# Editing a minibinder against the Ras-associating domain of afadin

The target is the Ras-associating domain of mouse afadin.

Target sequence: SGGTLRIYADSLKPNIPYKTILLSTTDTADFAVAESLEKYGLEKENPKDYCIARVMLPPGAQHSDERGAKEIILDDDECPLQIFREWPSDKGILVFQLKRRPP

Starting binder sequence: NDDDLLRRNLIVTISKTPKGNYKYDFRFAAPREPSDSITAVPAKDLAEAKRLAIEYGREWAEQGGVKDPTVRVRVRQ

Folding the sequences together gives this model.
């Protein structure tokens, strides 16, 4: 089934709060990268140079707060909407960042 | 109104695209809240689009920290 996911891109477009994409629970991270790049006006970029990271924040933290945040880059075949929907509600806030893939 | 402070009025506006799928605009009634939209959303008819607006809107609101909003669905030509 389909759903919405907010994608932050704080390292690429710091003046844009976020963009929302539509995903199914089986849409993969590499598909979500391509969708996110388009929403951010970066459609001419090579999607293979980019990734989506999941970032777990303490309850009440802002998505840009780097203190205590743990960042994990999703494998290309992981499904971000599924991860979001299965995330335990008592573990804090899960956000997704579009970013350039590290070297 | 204290109840309004705990729950936000989510407004989801549906419009049909030229390709026959749907666009959904999400916003809260409160000022200074960010808004966003999704487009090219398939639905079999307007009734399904309205049902999906509630589902997608609630999920969008949750990601902004609002659990269980009061949802209003509007249809724009």
């Amino acid at each position: 089934s389909g759903g919405t996911l907010r994608i932050y891109a704080d390292s690429l477009k710091p003046n844009i709060p976020y963009k929302t994409i539509l995903l199914s629970t089986t849409d993969t991270a590499d598909f979500a990268v391509a969708e996110s790049l388009e929403k951010y006006g970066l459609e001419k970029e090579n999607p293979k140079d980019y990734c989506i990271a999941r970032v777990m924040l303490p309850p009440g933290a802002q998505h840009s707060d780097e203190r205590g945040a743990k960042e994990i880059i999703l494998d290309d075949d992981e499904c971000p909407l599924q991860i979001f929907r299965e995330w335990p509600s008592d573990k804090g806030i899960l956000v997704f960042q579009l970013k350039r893939r590290p070297p | 109104n204290d109840d309004d402070l705990l729950r936000r009025n989510l407004i989801v506006t549906i419009s049909k695209t030229p390709k026959g799928n749907y666009k959904y605009d999400f916003r809260f009634a409160a000022p200074r809240e960010p808004s966003d939209s999704i487009t090219a959303v398939p639905a079999k008819d307007l009734a399904e689009a309205k049902r999906l607006a509630i589902e997608y809107g609630r999920e969008w609101a949750e990601q902004g920290g609002v659990k269980d909003p009061t949802v209003r669905v509007r249809v724009r030509q």

Every structure and outcome here is a computational prediction, with nothing measured by experiment.

## Candidate 1: p.Gln63Ser

The edit shortens Gln63 in the binder's second helix. This glutamine hydrogen-bonds to the target's backbone at Thr4 and Arg6 and rests against its Leu5, Arg6 and Phe84.

Upon p.Gln63Ser, the complex is predicted to form far less readily, so the starting design remains the current lead. No reliable bound arrangement emerges. In this setting, serine may be too short to replace the glutamine's contacts.

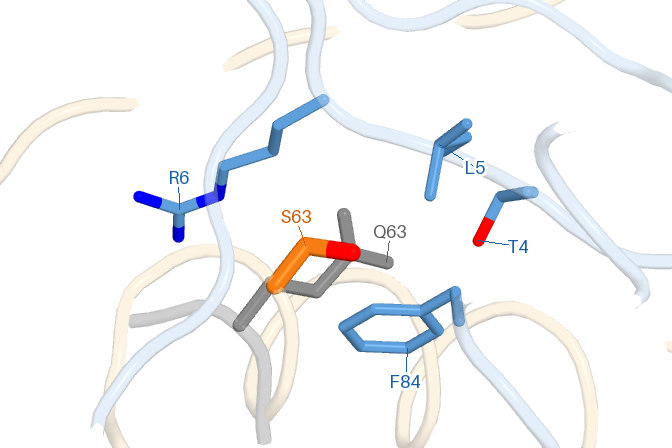
The p.Gln63Ser site, with the old side chain in gray, the new one in orange, and target Thr4, Leu5, Arg6 and Phe84 in blue. These views use one predicted model apiece and draw its polar contacts as dashes; the discussion ignores those that don't recur across predictions.

## Candidate 2: p.Ser37Glu and p.Tyr56Thr

Ser37, in the binder's third strand, makes a backbone hydrogen bond to target Lys39. Tyr56, in its second helix, covers target Gly2, Gly3, Thr4 and Leu22, with a backbone hydrogen bond to Thr4.

This variant is predicted to bind less tightly than the current lead and is dropped. Glu37 has no lasting contact and Thr56 touches only target Thr4, although binder Glu33 gains a salt bridge to target Arg6. Losing either the ring's broad surface or the strand's hydrogen bond could be responsible.

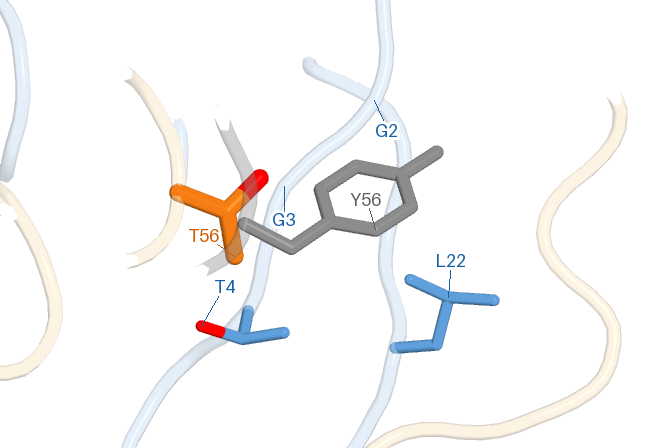
The p.Tyr56Thr site with target Gly2, Gly3, Thr4 and Leu22.

## Candidate 3: p.Trp60Asp

Trp60, in the binder's second helix, lies against target Arg6, Tyr18 and Thr20. It hydrogen-bonds to Thr20 and makes a backbone hydrogen bond to Arg6.

In the p.Trp60Asp variant, predicted recognition of the target improves, making it the current lead. Asp60 keeps those hydrogen bonds and adds a salt bridge to target Arg6. Binder Asp36 now pairs with target Lys39, and binder Pro34 gains a backbone hydrogen bond to target Tyr18. A compact negative group probably suits the positive arginine better than a bulky indole does.

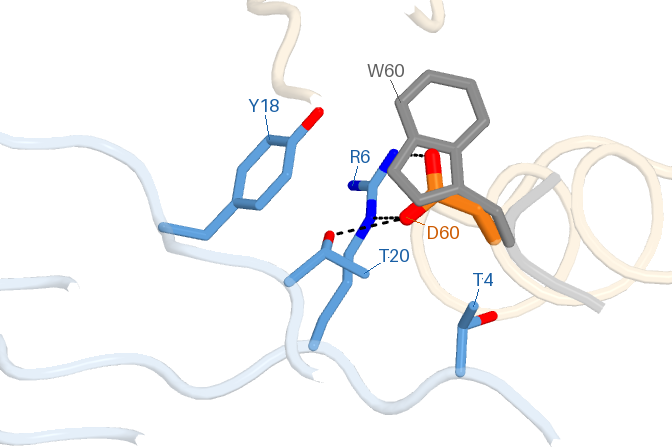
The p.Trp60Asp site with target Thr4, Arg6, Tyr18 and Thr20.

## Candidate 4: p.Arg7Ile and p.Gln63Ser

Arg7, in the binder's first helix, has no stable contact with the target. Binder Gln63 still bonds to the target's backbone at Thr4 and Arg6 and touches its Leu5, Arg6 and Phe84.

Together, the edits improve predicted affinity, and both enter the current lead. Ser63 touches target Leu5 and Phe84 and bonds to the Arg6 backbone, while binder Tyr56 and Asp60 gain backbone hydrogen bonds to target Thr4. The serine that was so costly beside Trp60 may let the helix settle closer beside the smaller Asp60, but its effect cannot be separated from that of Ile7.

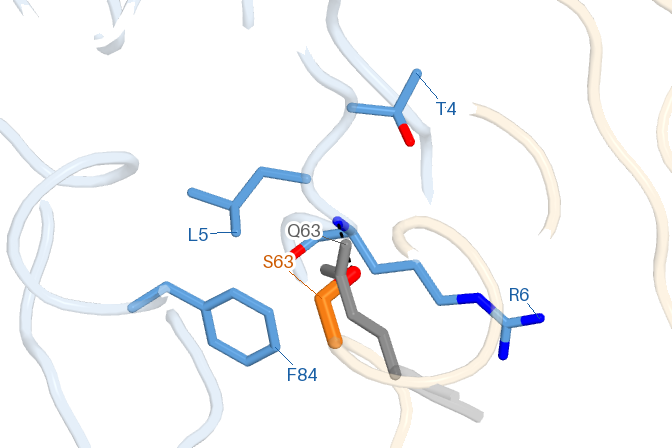
The p.Gln63Ser site with target Thr4, Leu5, Arg6 and Phe84.

## Candidate 5: p.Ser37Asp and p.Tyr56His

Binder Ser37 has its backbone hydrogen bond to target Lys39. Binder Tyr56 has one to target Thr4 and lies over Gly3, Thr4 and Leu22.

Upon these edits, the modelled complex forms far less readily, and the current lead stands. The backbone bonds survive, but His56 does not reach target Leu22, and binder Glu59 loses its bond to the backbone of target Thr4. Reduced hydrophobic contact may matter, as may placing another negative charge beside binder Asp36.

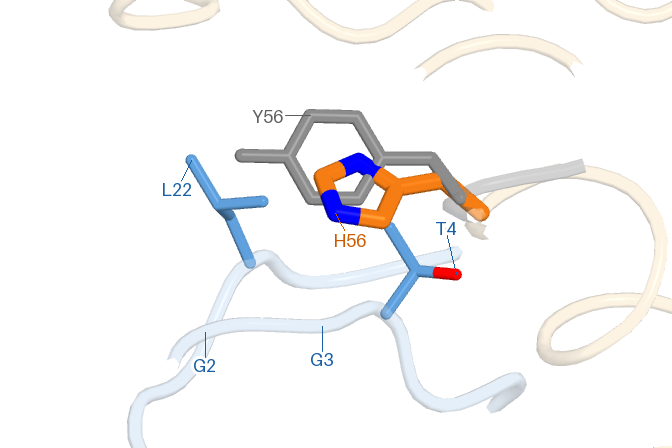
The p.Tyr56His site with target Gly2, Gly3, Thr4 and Leu22.

## Candidate 6: p.Phe28Tyr and p.Ser63Asn

Phe28, in the binder's second strand, leans on target Arg6. Binder Ser63 touches target Leu5 and Phe84 and bonds to the Arg6 backbone.

This variant is expected to bind less tightly than the current lead and is set aside. Tyr28 hydrogen-bonds to target Arg6, while Asn63 bonds to the target's backbone at Thr4 instead of Arg6. Binder Asp60 loses its backbone bond to Thr4. Either larger side chain might disturb the seating of the helix.

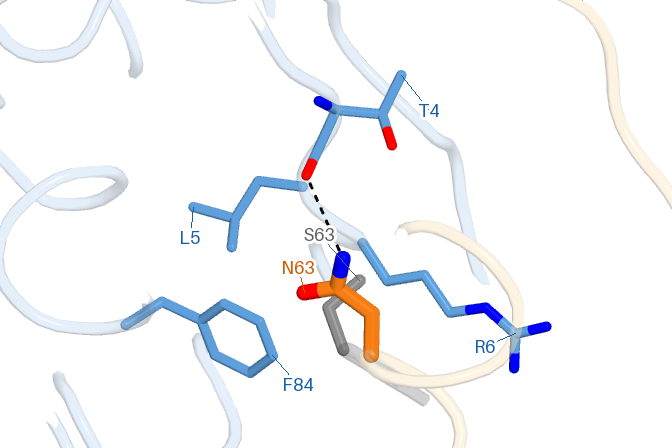
The p.Ser63Asn site with target Thr4, Leu5, Arg6 and Phe84.

## Candidate 7: p.Leu6Met

Leu6 sits in the binder's first helix and makes no persistent target contact.

In the p.Leu6Met variant, computed recognition is about equal to that of the current lead, which is retained. Met6 also finds no partner, and binder Glu59 loses its bond to the backbone of target Thr4. Exchanging similar hydrophobic residues outside the interface probably changes little.

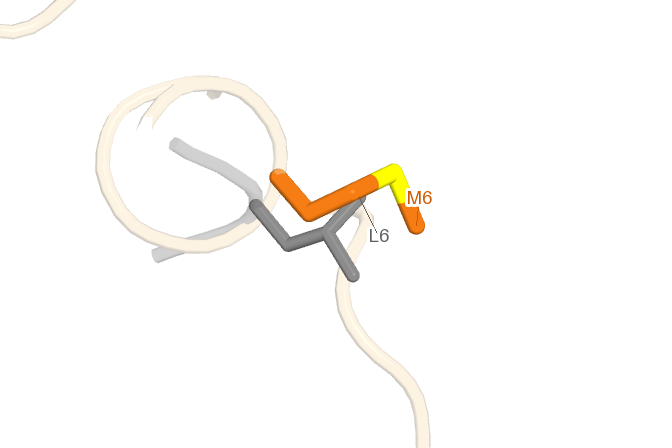
The p.Leu6Met site, with no target residue near enough to draw.

## Candidate 8: p.Ser37Glu and p.Ala61Tyr

Binder Ser37 makes its backbone bond to target Lys39, while Ala61, in the binder's second helix, only grazes target Arg6.

The pair greatly weakens predicted affinity and is not kept. Glu37 preserves the bond, and Tyr61 still only grazes the arginine. Binder Asp60 loses its packing against target Thr20, but other contacts appear, so the contacts do not readily explain a loss this large.

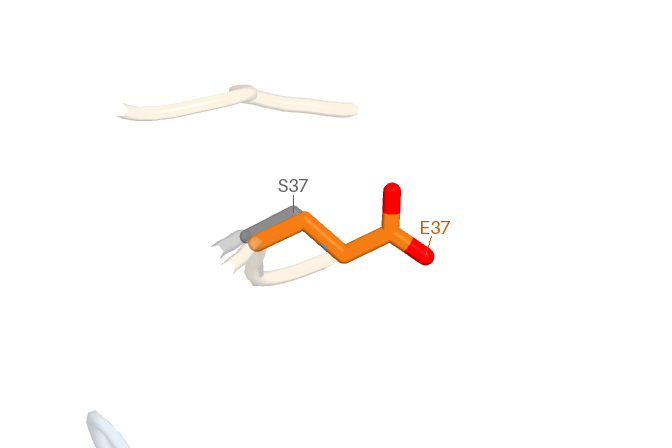
The p.Ser37Glu site, with no target residue near enough to draw.

## Candidate 9: p.Val41Pro and p.Ala43Pro

Both edits fall in a binder loop, where Val41 touches target Leu22 and Ala43 has no regular partner on the target.

Upon these edits, the complex is predicted to form more readily, and this candidate becomes the current lead. Neither proline holds a target contact, but binder Ile38 now also meets target Thr4 and Ile21. Proline restricts backbone motion, so one or both may stiffen the loop and position the neighbouring strand.

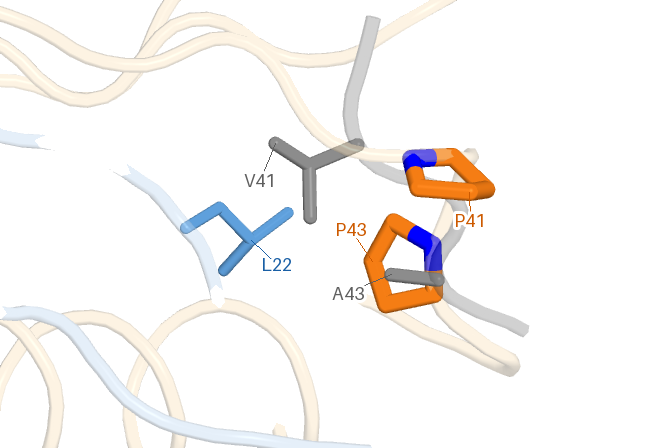
The p.Val41Pro and p.Ala43Pro sites with target Leu22.

## Candidate 10: p.Leu52Glu

Leu52, in the binder's second helix, makes no sustained contact with the target.

The p.Leu52Glu variant is predicted to bind about as tightly as the current lead and is not carried forward. Glu52 likewise stays out of the interface, which probably explains why the added charge is tolerated.

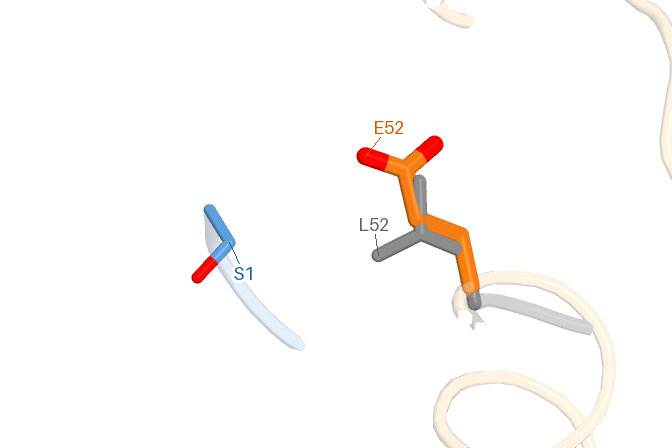
The p.Leu52Glu site with target Ser1.

## Candidate 11: p.Glu62Leu and p.Gly64Trp

In the binder's second helix, Glu62 rests on target Phe84, and Gly64 lightly brushes target Arg6 and Tyr8.

In this variant, modelled recognition is far poorer than in the current lead, which stays. The binder cannot be placed on the target with confidence. Tryptophan may not fit where glycine sat, though the loss of Glu62 could also contribute.

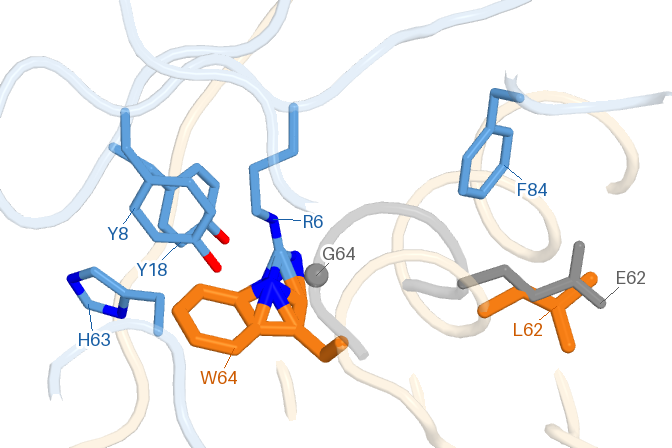
The p.Gly64Trp and p.Glu62Leu sites with target Arg6, Tyr8, Tyr18, His63 and Phe84.

## Candidate 12: p.Phe28Tyr and p.Gly64Ala

Binder Phe28 lies against target Arg6, and binder Gly64 is just within reach of target Arg6 and Tyr8.

These edits sharply weaken computed affinity and are discarded. Tyr28 hydrogen-bonds to target Arg6, and Ala64 presses against the same residue. Binder Glu62 loses target Phe84, and binder Ser63 loses target Leu5. Even a methyl group at position 64 may displace the helix end, but Tyr28 also appears in an earlier poorer candidate, so the cause is unresolved.

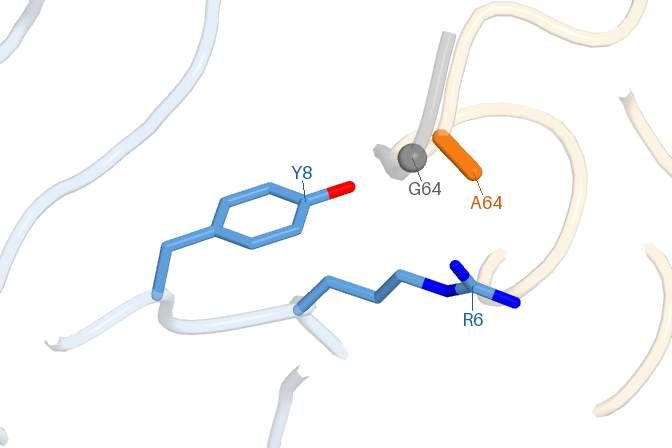
The p.Gly64Ala site with target Arg6 and Tyr8.

## Candidate 13: p.Ser35Leu and p.Asp60Tyr

Ser35, in a binder loop, skims target Tyr18. Binder Asp60 forms a salt bridge with target Arg6, a hydrogen bond to Thr20, and backbone hydrogen bonds to Thr4 and Arg6.

Upon these edits, the predicted complex forms far less readily, leaving the current lead in place. Leu35 has no stable contact. Tyr60 touches target Tyr18 and Thr20 and hydrogen-bonds to Tyr18, but gives up Arg6. The salt bridge from binder Asp36 to target Lys39 also disappears. Leu35 may contribute, but the result fits the earlier preference for aspartate over an aromatic ring at position 60.

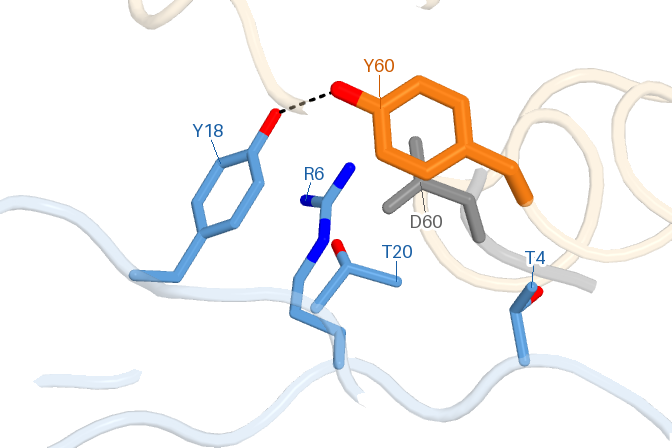
The p.Asp60Tyr site with target Thr4, Arg6, Tyr18 and Thr20.

## Candidate 14: p.Glu59Gln

Glu59, in the binder's second helix, bonds to the backbone of target Thr4 and forms a salt bridge with target Arg85.

The p.Glu59Gln variant is expected to bind about as tightly as the current lead, so glutamate stays. Gln59 keeps the Thr4 bond and hydrogen-bonds to Arg85, suggesting that reach and hydrogen bonding matter more here than charge.

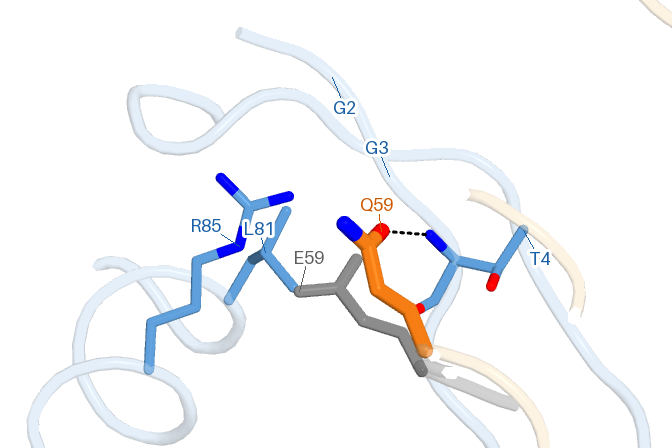
The p.Glu59Gln site with target Gly2, Gly3, Thr4, Leu81 and Arg85.

## The design with p.Arg7Ile, p.Val41Pro, p.Ala43Pro, p.Trp60Asp and p.Gln63Ser

Candidate 9 is the best overall. It is predicted to bind far better than the starting design, and its interface is modelled with confidence.

Final binder sequence: NDDDLLIRNLIVTISKTPKGNYKYDFRFAAPREPSDSITAPPPKDLAEAKRLAIEYGREDAESGGVKDPTVRVRVRQ

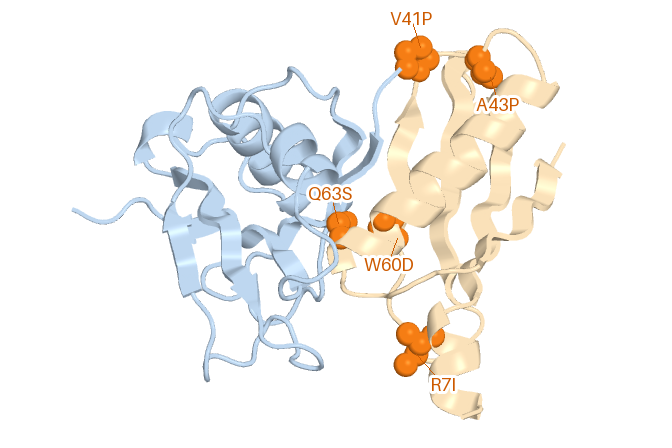
The whole final complex, with the target in pale blue, the binder in pale orange, and side chains that differ from the start as orange spheres.

## What this target wants from a binder

The predictions favor a binder helix lying along target Thr4 to Arg6, with a small acidic residue at binder position 60 to pair with Arg6. This is the only gain traced to a single edit. Around it, they favor a large aromatic at 56 that reaches target Leu22, glutamate or glutamine at 59 facing target Arg85, and glycine at 64. Binder Glu62 and Ser63 cover target Phe84, although the serine is favored only in the company of Asp60 and Ile7.

Binder Pro34, Asp36, Ser37 and Ile38 carry much of the remaining interface, along target Pro17 to Ile21 and at Lys39, while binder Phe26 and Phe28 meet target Thr20 and Arg6, respectively. The favored design has an acid at 36, a small neutral residue at 37, a hydrophobic one at 38, and prolines in the following loop.

The predictions disfavor aromatic rings at binder position 60. On the less certain evidence of paired edits, they also disfavor acids at 37, smaller residues at 56, tyrosine at 28, asparagine at 63, and added bulk at 61 or 64.